# Tuning a helical minibinder against gamma-glutamylcyclotransferase

The starting design is a 67-residue minibinder that lays its first helix across gamma-glutamylcyclotransferase from *Pseudalkalibacillus caeni*, with support from its second helix and the loop that follows. Every structure and outcome here comes from computation, with no affinity measured.

Target sequence: MLSDRIPFFIYGSLRKSFENHDAYLKGKIDKEIPAEIKGTLYEVKDEYYPCLVKGKGIVIGEVVYPAEGHYNQVLKMLDQLEDYDCNNPENSLYIREKVEVETSGPERVTAWTYYWNNQLPIGVKVESGDWKKHREK

Starting binder: QELSPFEKFMIEKLSRVVAYRLKQAKSPEDKEKLVEESEERNSQGVLSKAAVEKLIKIFRALLAASQ

Folding the sequences together gives this model.
């Protein structure tokens, strides 16, 4: 019985191509909704994935709601993908934290997301805040 | 025991992270500890046994190349 079963805000590689999204998340997601958060998005230097830093910009993504019975599996997958070690967070590539999410709906949504933990140098700012649009160029 | 596209994606991303961290490590002992900890953590995640085995082989190859 999990009391903190809030959704996830996804801004990076699991948005891309839907193949990665479908390969793991198909059948495990109740819904996903276009969304944005306050923050700033960068490339990780010389890498093909983004990092999210706290800031005043806008970051584009989706809020993903795991289906009943799949929440923990999705959580475990995202923690592994982002190299988040809840027992030793300072050694993690990303840190999982709560964020307030803007959607088209009237309700405020709190979600988990993954913030950059300064483990690798950052690269170019993604001016649009939209990793999917950024990778299309 | 064919790897899914998702597992291939995770292996690629995690391998590049370990490669970078190995470049920053100062000693052979620090590099070995880094790889051992990464192997332990990723063996207990969502990857299949086949994907874990491939990831571990890659980590050990990266360690060897870094020495």
């Amino acid at each position: 019985m999990l009391s903190d079963r809030i959704p996830f805000f996804i801004y990076g590689s699991l948005r891309k191509s839907f193949e990665n999204h479908d390969a793991y998340l198909k059948g495990k997601i109740d819904k996903e909704i276009p969304a944005e958060i306050k923050g700033t998005l960068y490339e990780v230097k010389d890498e093909y994935y983004p990092c999210l830093v706290k800031g005043k910009g806008i970051v584009i993504g989706e809020v993903v709601y795991p289906a009943e019975g799949h929440y923990n599996q999705v959580l475990k997958m995202l923690d592994q993908l982002e190299d988040y070690d809840c027992n030793n967070p300072e050694n993690s590539l990303y840190i999982r934290e709560k964020v307030e999410v803007e959607t088209s709906g009237p309700e405020r949504v709190t979600a988990w997301t993954y913030y950059w933990n300064n483990q690798l140098p950052i690269g170019v700012k993604v001016e649009s805040g939209d990793w999917k649009k950024h990778r299309e160029k | 025991q064919e790897l899914s596209p998702f597992e291939k994606f995770m292996i690629e991303k995690l391998s590049r992270v370990v490669a970078y961290r190995l470049k920053q490590a100062k000693s052979p002992e620090d590099k070995e500890k880094l790889v051992e900890e990464s192997e332990e953590r990723n063996s207990q995640g969502v990857l299949s046994k086949a994907a874990v085995e491939k990831l571990i082989k890659i980590f050990r190859a990266l360690l060897a190349a870094s020495q």

Along helix 1, the binder's F6, F9 and M10 cover a patch that includes target Y24, M77 and L81. Binder K13 pairs with target E82, and binder Y20 rests on target L120 and P121. The binder's R21 and R41 both form salt bridges with target D83.

Each step mutates the best design so far, called the parent.

## Step 1: K13L, Y20H and G45F

Would the K13L, Y20H and G45F variant bind more weakly than the parent, or more strongly? Far more weakly, the prediction says. It cannot be placed reliably on the target, so its contacts are unknown. Leucine cannot keep the salt bridge to target E82, but any of the three mutations could be responsible. The starting design remains the parent.

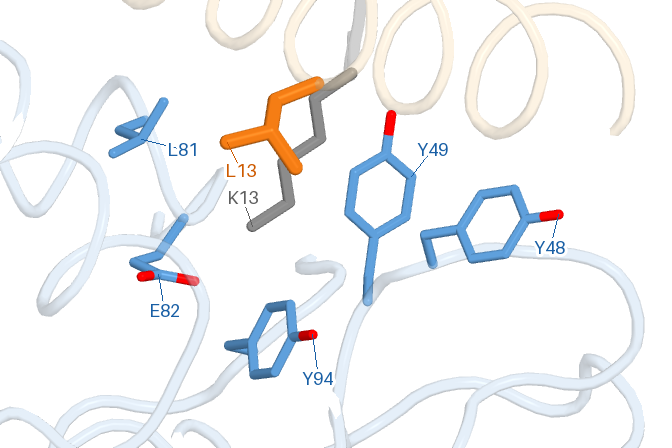
K13L near target Y49, L81 and E82, with the old side chain gray, the new one orange and target residues blue. The close-ups each come from a single predicted structure, whose polar contacts are dashed; some don't hold up in repeat predictions, and the text doesn't count them.

## Step 2: F6M and K13D

Do F6M and K13D make this a better binder? Yes, they are predicted to, and both are kept. Binder F6 touched target L14, Y24 and M77, whereas methionine sits on A23 and Y24. Binder D13 gives up the salt bridge to target E82 and hydrogen-bonds to target Y24. The pose shifts, bringing binder F9 and M10 against that tyrosine too. Neither mutation can take the credit alone.

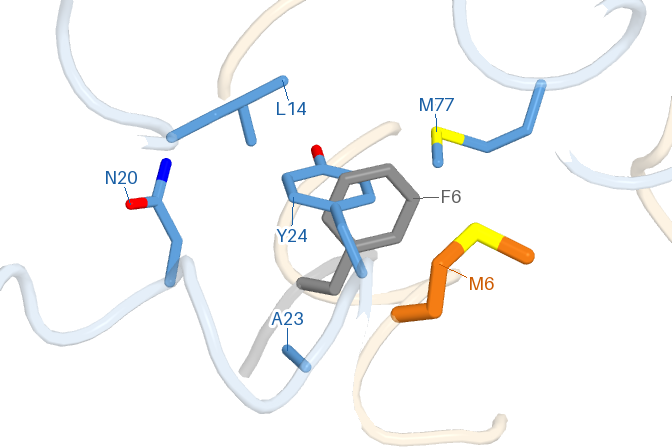
F6M beside target L14, A23, Y24 and M77.

## Step 3: V17R

Which way does binding move with V17R? Upward in the prediction, making this the new parent. Valine, in helix 1, lay against target D83 and L93. Arginine keeps the L93 contact, packs against target L81, hydrogen-bonds to its backbone and forms a salt bridge with target E82. It probably helps by giving that acid a positive partner again.

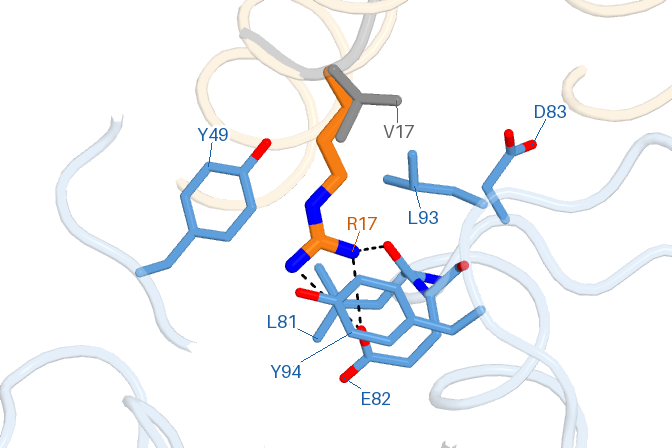
V17R among target L81, E82, D83 and L93.

## Step 4: R17D

Is R17D a favourable change? No, it is predicted to be strongly unfavourable, so arginine stays. Aspartate touches only target L93, losing the bonds to L81 and E82. A short, negative side chain seems poorly suited to this acidic neighbourhood.

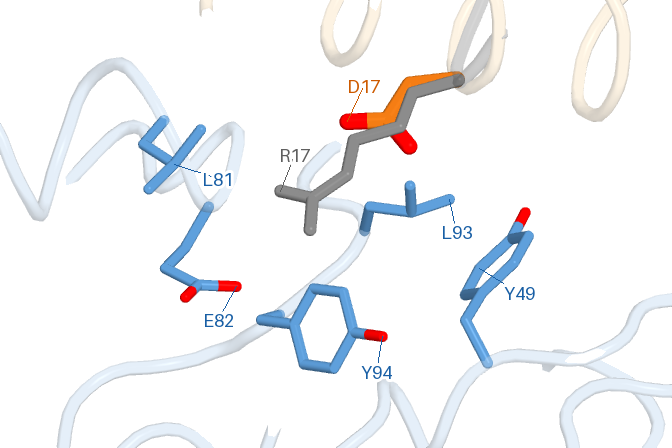
R17D near target L81, E82 and L93.

## Step 5: Y20F, S38R and I56T

How do Y20F, S38R and I56T affect the favourability of binding? It is computed to rise, and all three carry forward. Without its hydroxyl, binder residue 20 loses a hydrogen bond to target P121 but nestles among the nonpolar V44, L93, W116 and P121. On helix 2, where serine had no lasting contact, R38 reaches target D83 and the backbone of N91. Binder residue 56, in helix 3, stays off the interface. The added salt bridge is a plausible contributor, though it is not tested alone.

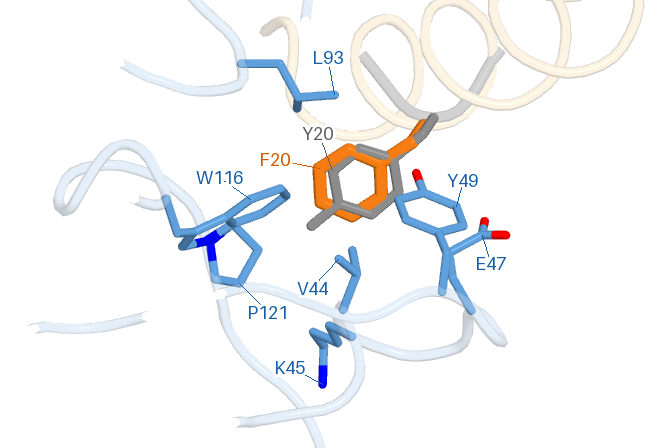
Y20F against target V44, L93, W116 and P121.

## Step 6: R16M, F20Y and L47Y

Would R16M, F20Y and L47Y weaken or strengthen binding? The prediction is much weaker binding, and the parent stands. Binder residue 16 only grazes target Y49 either way. The restored Y20 trades target P121 for E47, and Y47 in the binder's loop hydrogen-bonds to target Q80. Meanwhile binder M10 loses target M77 and Q80, which may outweigh the new bond.

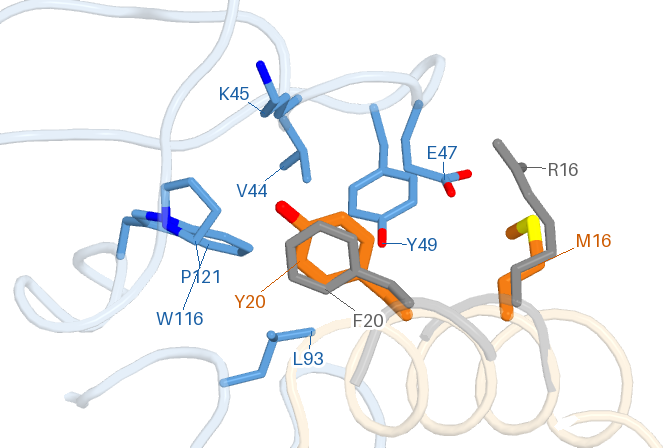
F20Y and R16M near target V44, E47, Y49 and W116.

## Step 7: M10V

Does M10V improve the binder? No, it is modelled as far worse and is dropped. Methionine stretches from helix 1 across target Y24, M77, Q80 and L81, while valine reaches only Y24. Neighbouring binder F9 also loses its hold on target A23 and Y24. This patch appears to need a long, flexible, nonpolar side chain.

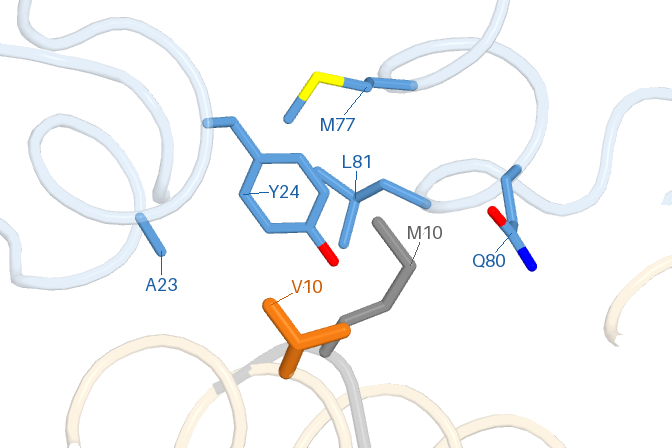
M10V beside target Y24, M77, Q80 and L81.

## Step 8: F9A

Where does binding go with F9A? Nowhere much: the prediction stays flat, and the parent is retained. Removing this helix 1 ring costs contacts with target E19, N20 and A23, yet alanine still touches Y24 and keeps the backbone hydrogen bond to it. The ring's extra contacts apparently add little.

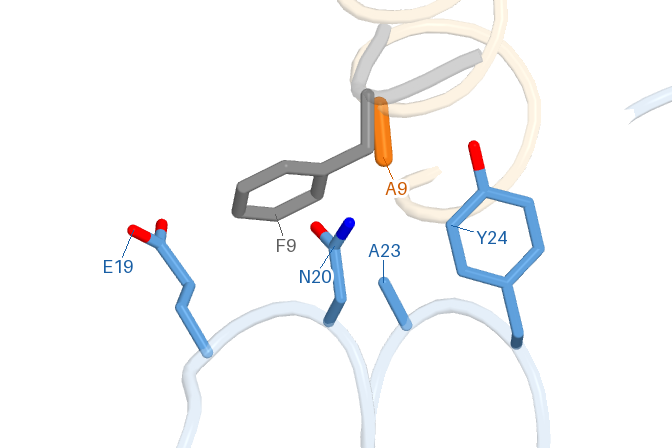
F9A near target E19, N20, A23 and Y24.

## Step 9: D13Q

Could D13Q be favourable for binding? No, it is computed to be very unfavourable, and aspartate stays. Glutamine still touches target L81 but loses the hydrogen bond to target Y24, as does the backbone of binder F9. The short carboxylate probably suits the tyrosine better than a longer, neutral amide does.

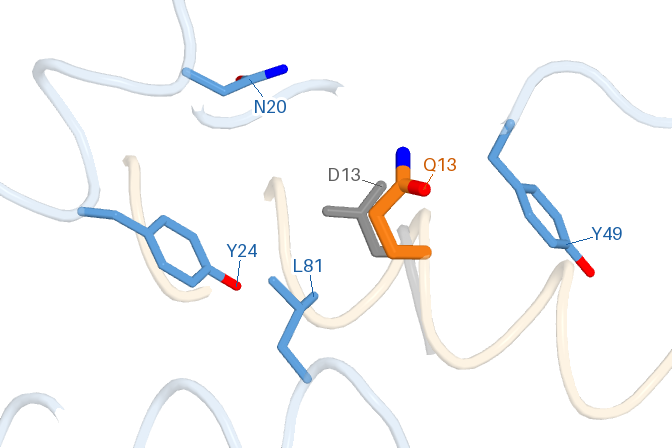
D13Q near target Y24 and L81.

## Step 10: F9Q, F20S and K23N

What do F9Q, F20S and K23N do to the favourability of binding? It is predicted to be about unchanged, so none of these helix 1 mutations is kept. Binder Q9 holds on to target Y24 and hydrogen-bonds to target N20. Binder S20 gives up the ring's nonpolar contacts, instead hydrogen-bonding to target E47 and touching L120. Binder N23 loses only a glancing contact with target E47. The new polar bonds may offset the lost packing.

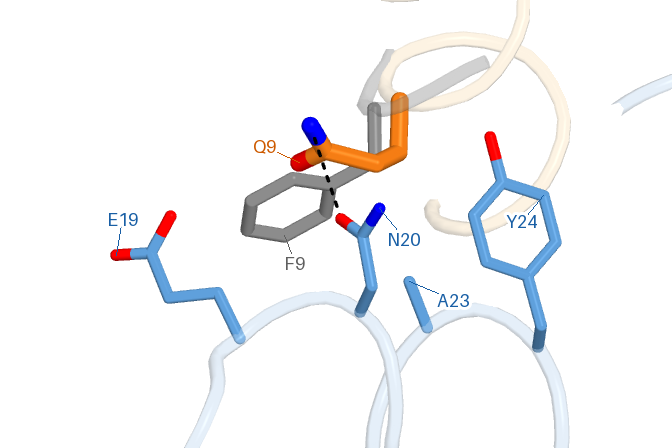
F9Q beside target E19, N20, A23 and Y24.

## Step 11: R41Y

Would the R41Y variant bind more weakly or more strongly? More weakly, by prediction, so it is set aside. Arginine on helix 2 pairs with target D83 and D85. Tyrosine instead hydrogen-bonds to the backbone of target D79 and Y84 and leans on Q80 and D85. Charge pairing seems to be worth more on this acidic loop.

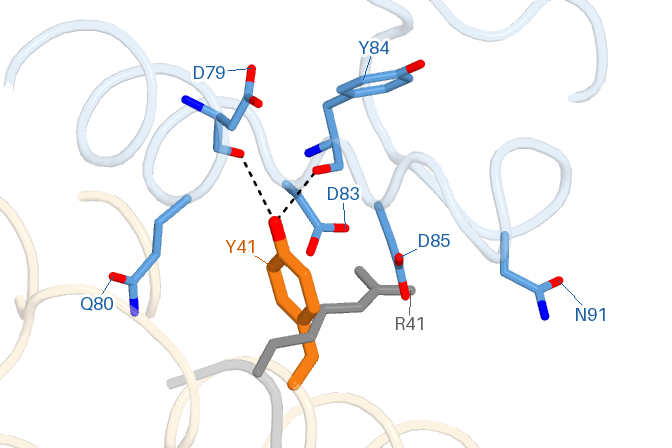
R41Y among target D79, Q80, D83, Y84 and D85.

## Step 12: M6G, R41L and V46I

Do M6G, R41L and V46I make a better binder? No, a far worse one is predicted, and the parent stays. Glycine leaves target Y24 and may also loosen helix 1. Leucine touches target D85 but forms no salt bridges. In the binder's loop, isoleucine keeps target M77 and Q80 but loses K76. These costs cannot be separated.

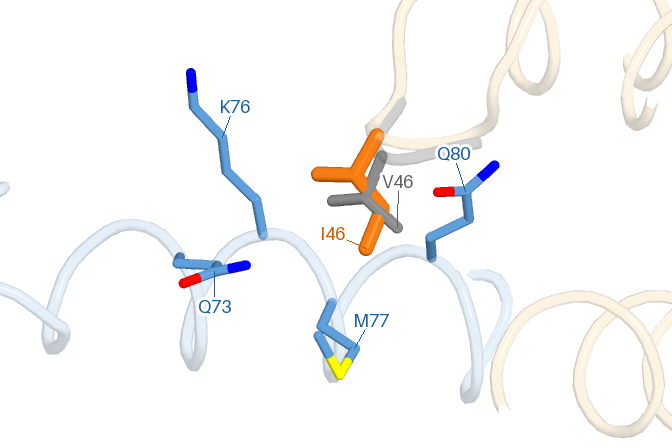
V46I near target K76, M77 and Q80.

## Step 13: M10I, D13K and V46K

In which direction do M10I, D13K and V46K move binding? Steeply downward in the prediction, and all are discarded. No dependable bound structure emerges, so contacts cannot explain the drop. It does fit steps 7 and 9, where replacing binder M10 or D13 alone is costly.

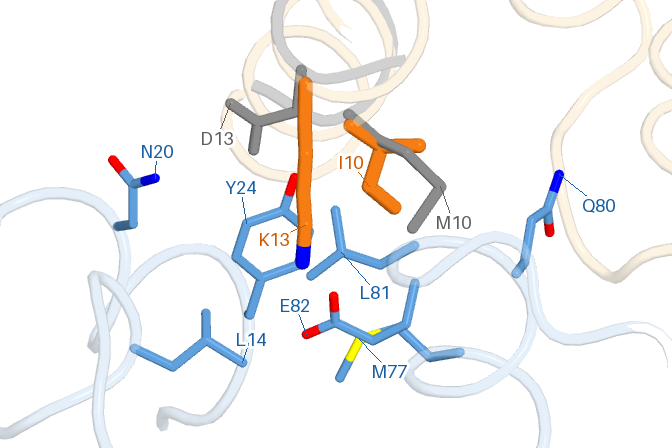
D13K and M10I, laid onto the parent's pose, near target Y24, M77, L81 and E82.

## Step 14: E37R

Is E37R a helpful change? It is predicted to be neutral and is not adopted. Glutamate on helix 2 only brushes target N91, and arginine hydrogen-bonds to it. A bond at the rim of an interface competes with water, which may be why it gains so little.

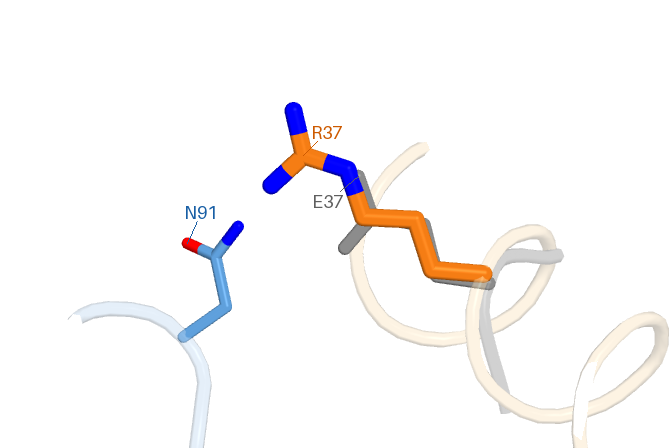
E37R beside target N91.

## Step 15: R16K

How does R16K affect the favourability of binding? Hardly at all, as computed, so the parent keeps R16. Both side chains merely skim target Y49, leaving little to gain or lose in the swap.

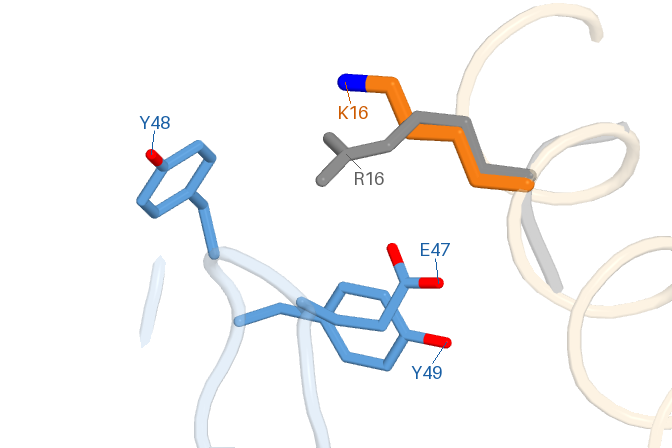
R16K near target E47, Y48 and Y49.

## Step 16: F20M and R38Q

Would F20M and R38Q give weaker or stronger binding? Much weaker binding is expected, and neither is kept. Methionine leaves the nonpolar cluster around target W116 and touches E47. Glutamine reduces the salt bridge with target D83 to a hydrogen bond and lets go of N91. Step 10 tolerates losing the ring, which casts suspicion on R38Q, but neither mutation is isolated.

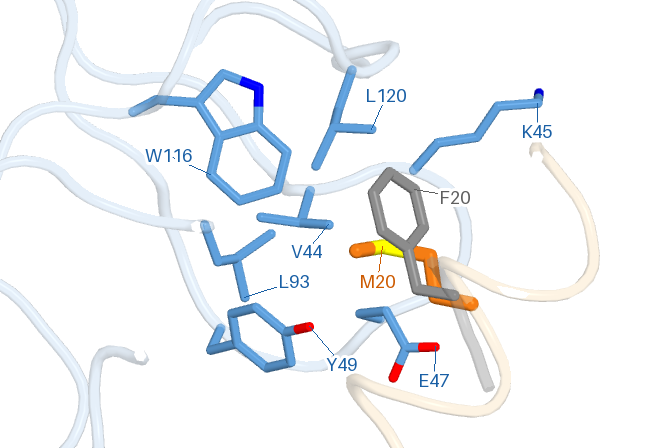
F20M near target V44, E47, L93 and W116.

## Step 17: L14Y, R41W and V46Q

Do L14Y, R41W and V46Q improve the binder? No, it is predicted to be far worse, and the parent is unchanged. In the parent, L14 on helix 1 lies against target Q80 and L81, R41 pairs with the acidic loop, and V46 rests on target K76 and M77. The variant has no trustworthy pose, so added bulk and lost charge are only possible causes.

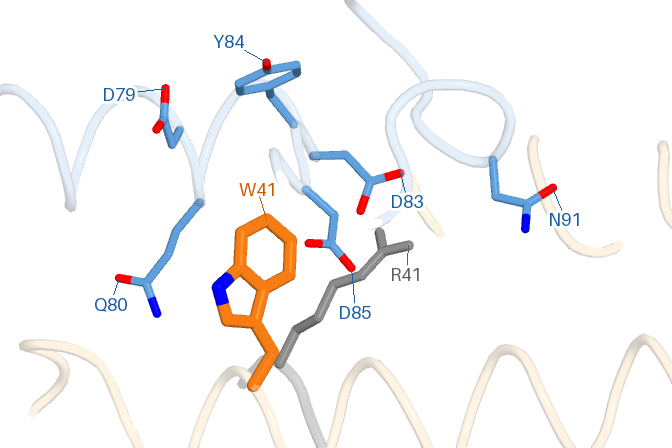
R41W near target Q80, D83 and D85.

## The resulting design

The best design comes from step 5 and carries F6M, K13D, V17R, Y20F, S38R and I56T. It is predicted to bind far better than the start, with a confidently modelled interface.

Final binder: QELSPMEKFMIEDLSRRVAFRLKQAKSPEDKEKLVEEREERNSQGVLSKAAVEKLTKIFRALLAASQ

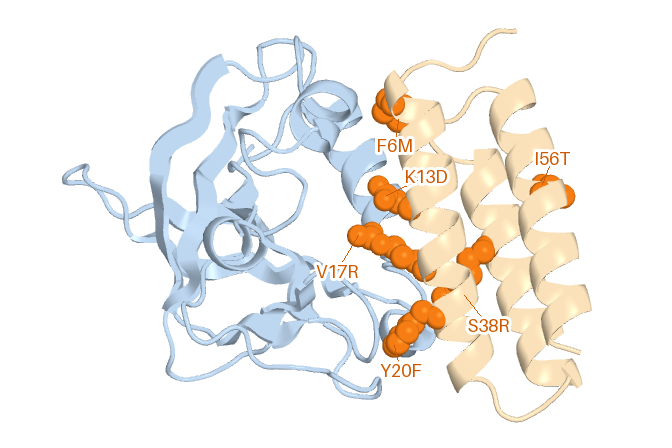
The final complex, with the target pale blue, the binder pale orange and side chains that differ from the start as orange spheres.

## What this target wants

Around target Y24, M77 and L81, the predictions favour a long nonpolar side chain at binder position 10 and a short hydrogen-bond acceptor at 13. Methionine and aspartate fill these roles, while valine at 10 or glutamine at 13 is very costly.

Facing target E82, D83 and D85, they favour positive charge. Single mutations support arginine at binder positions 17 and 41. Binder R38 is supported only by combined mutations, and R21 only by its contacts.

Binder M6, L14, F20 and V46 supply the surrounding nonpolar packing, though none is tested alone and serine at 20 is tolerated in one combination. Positions 9, 16 and 37 accept the single mutations tried with little predicted effect.

The predictions argue against an acid at 17, against uncharged replacements at 41, and against giving up the hydrogen bonds to target Y24.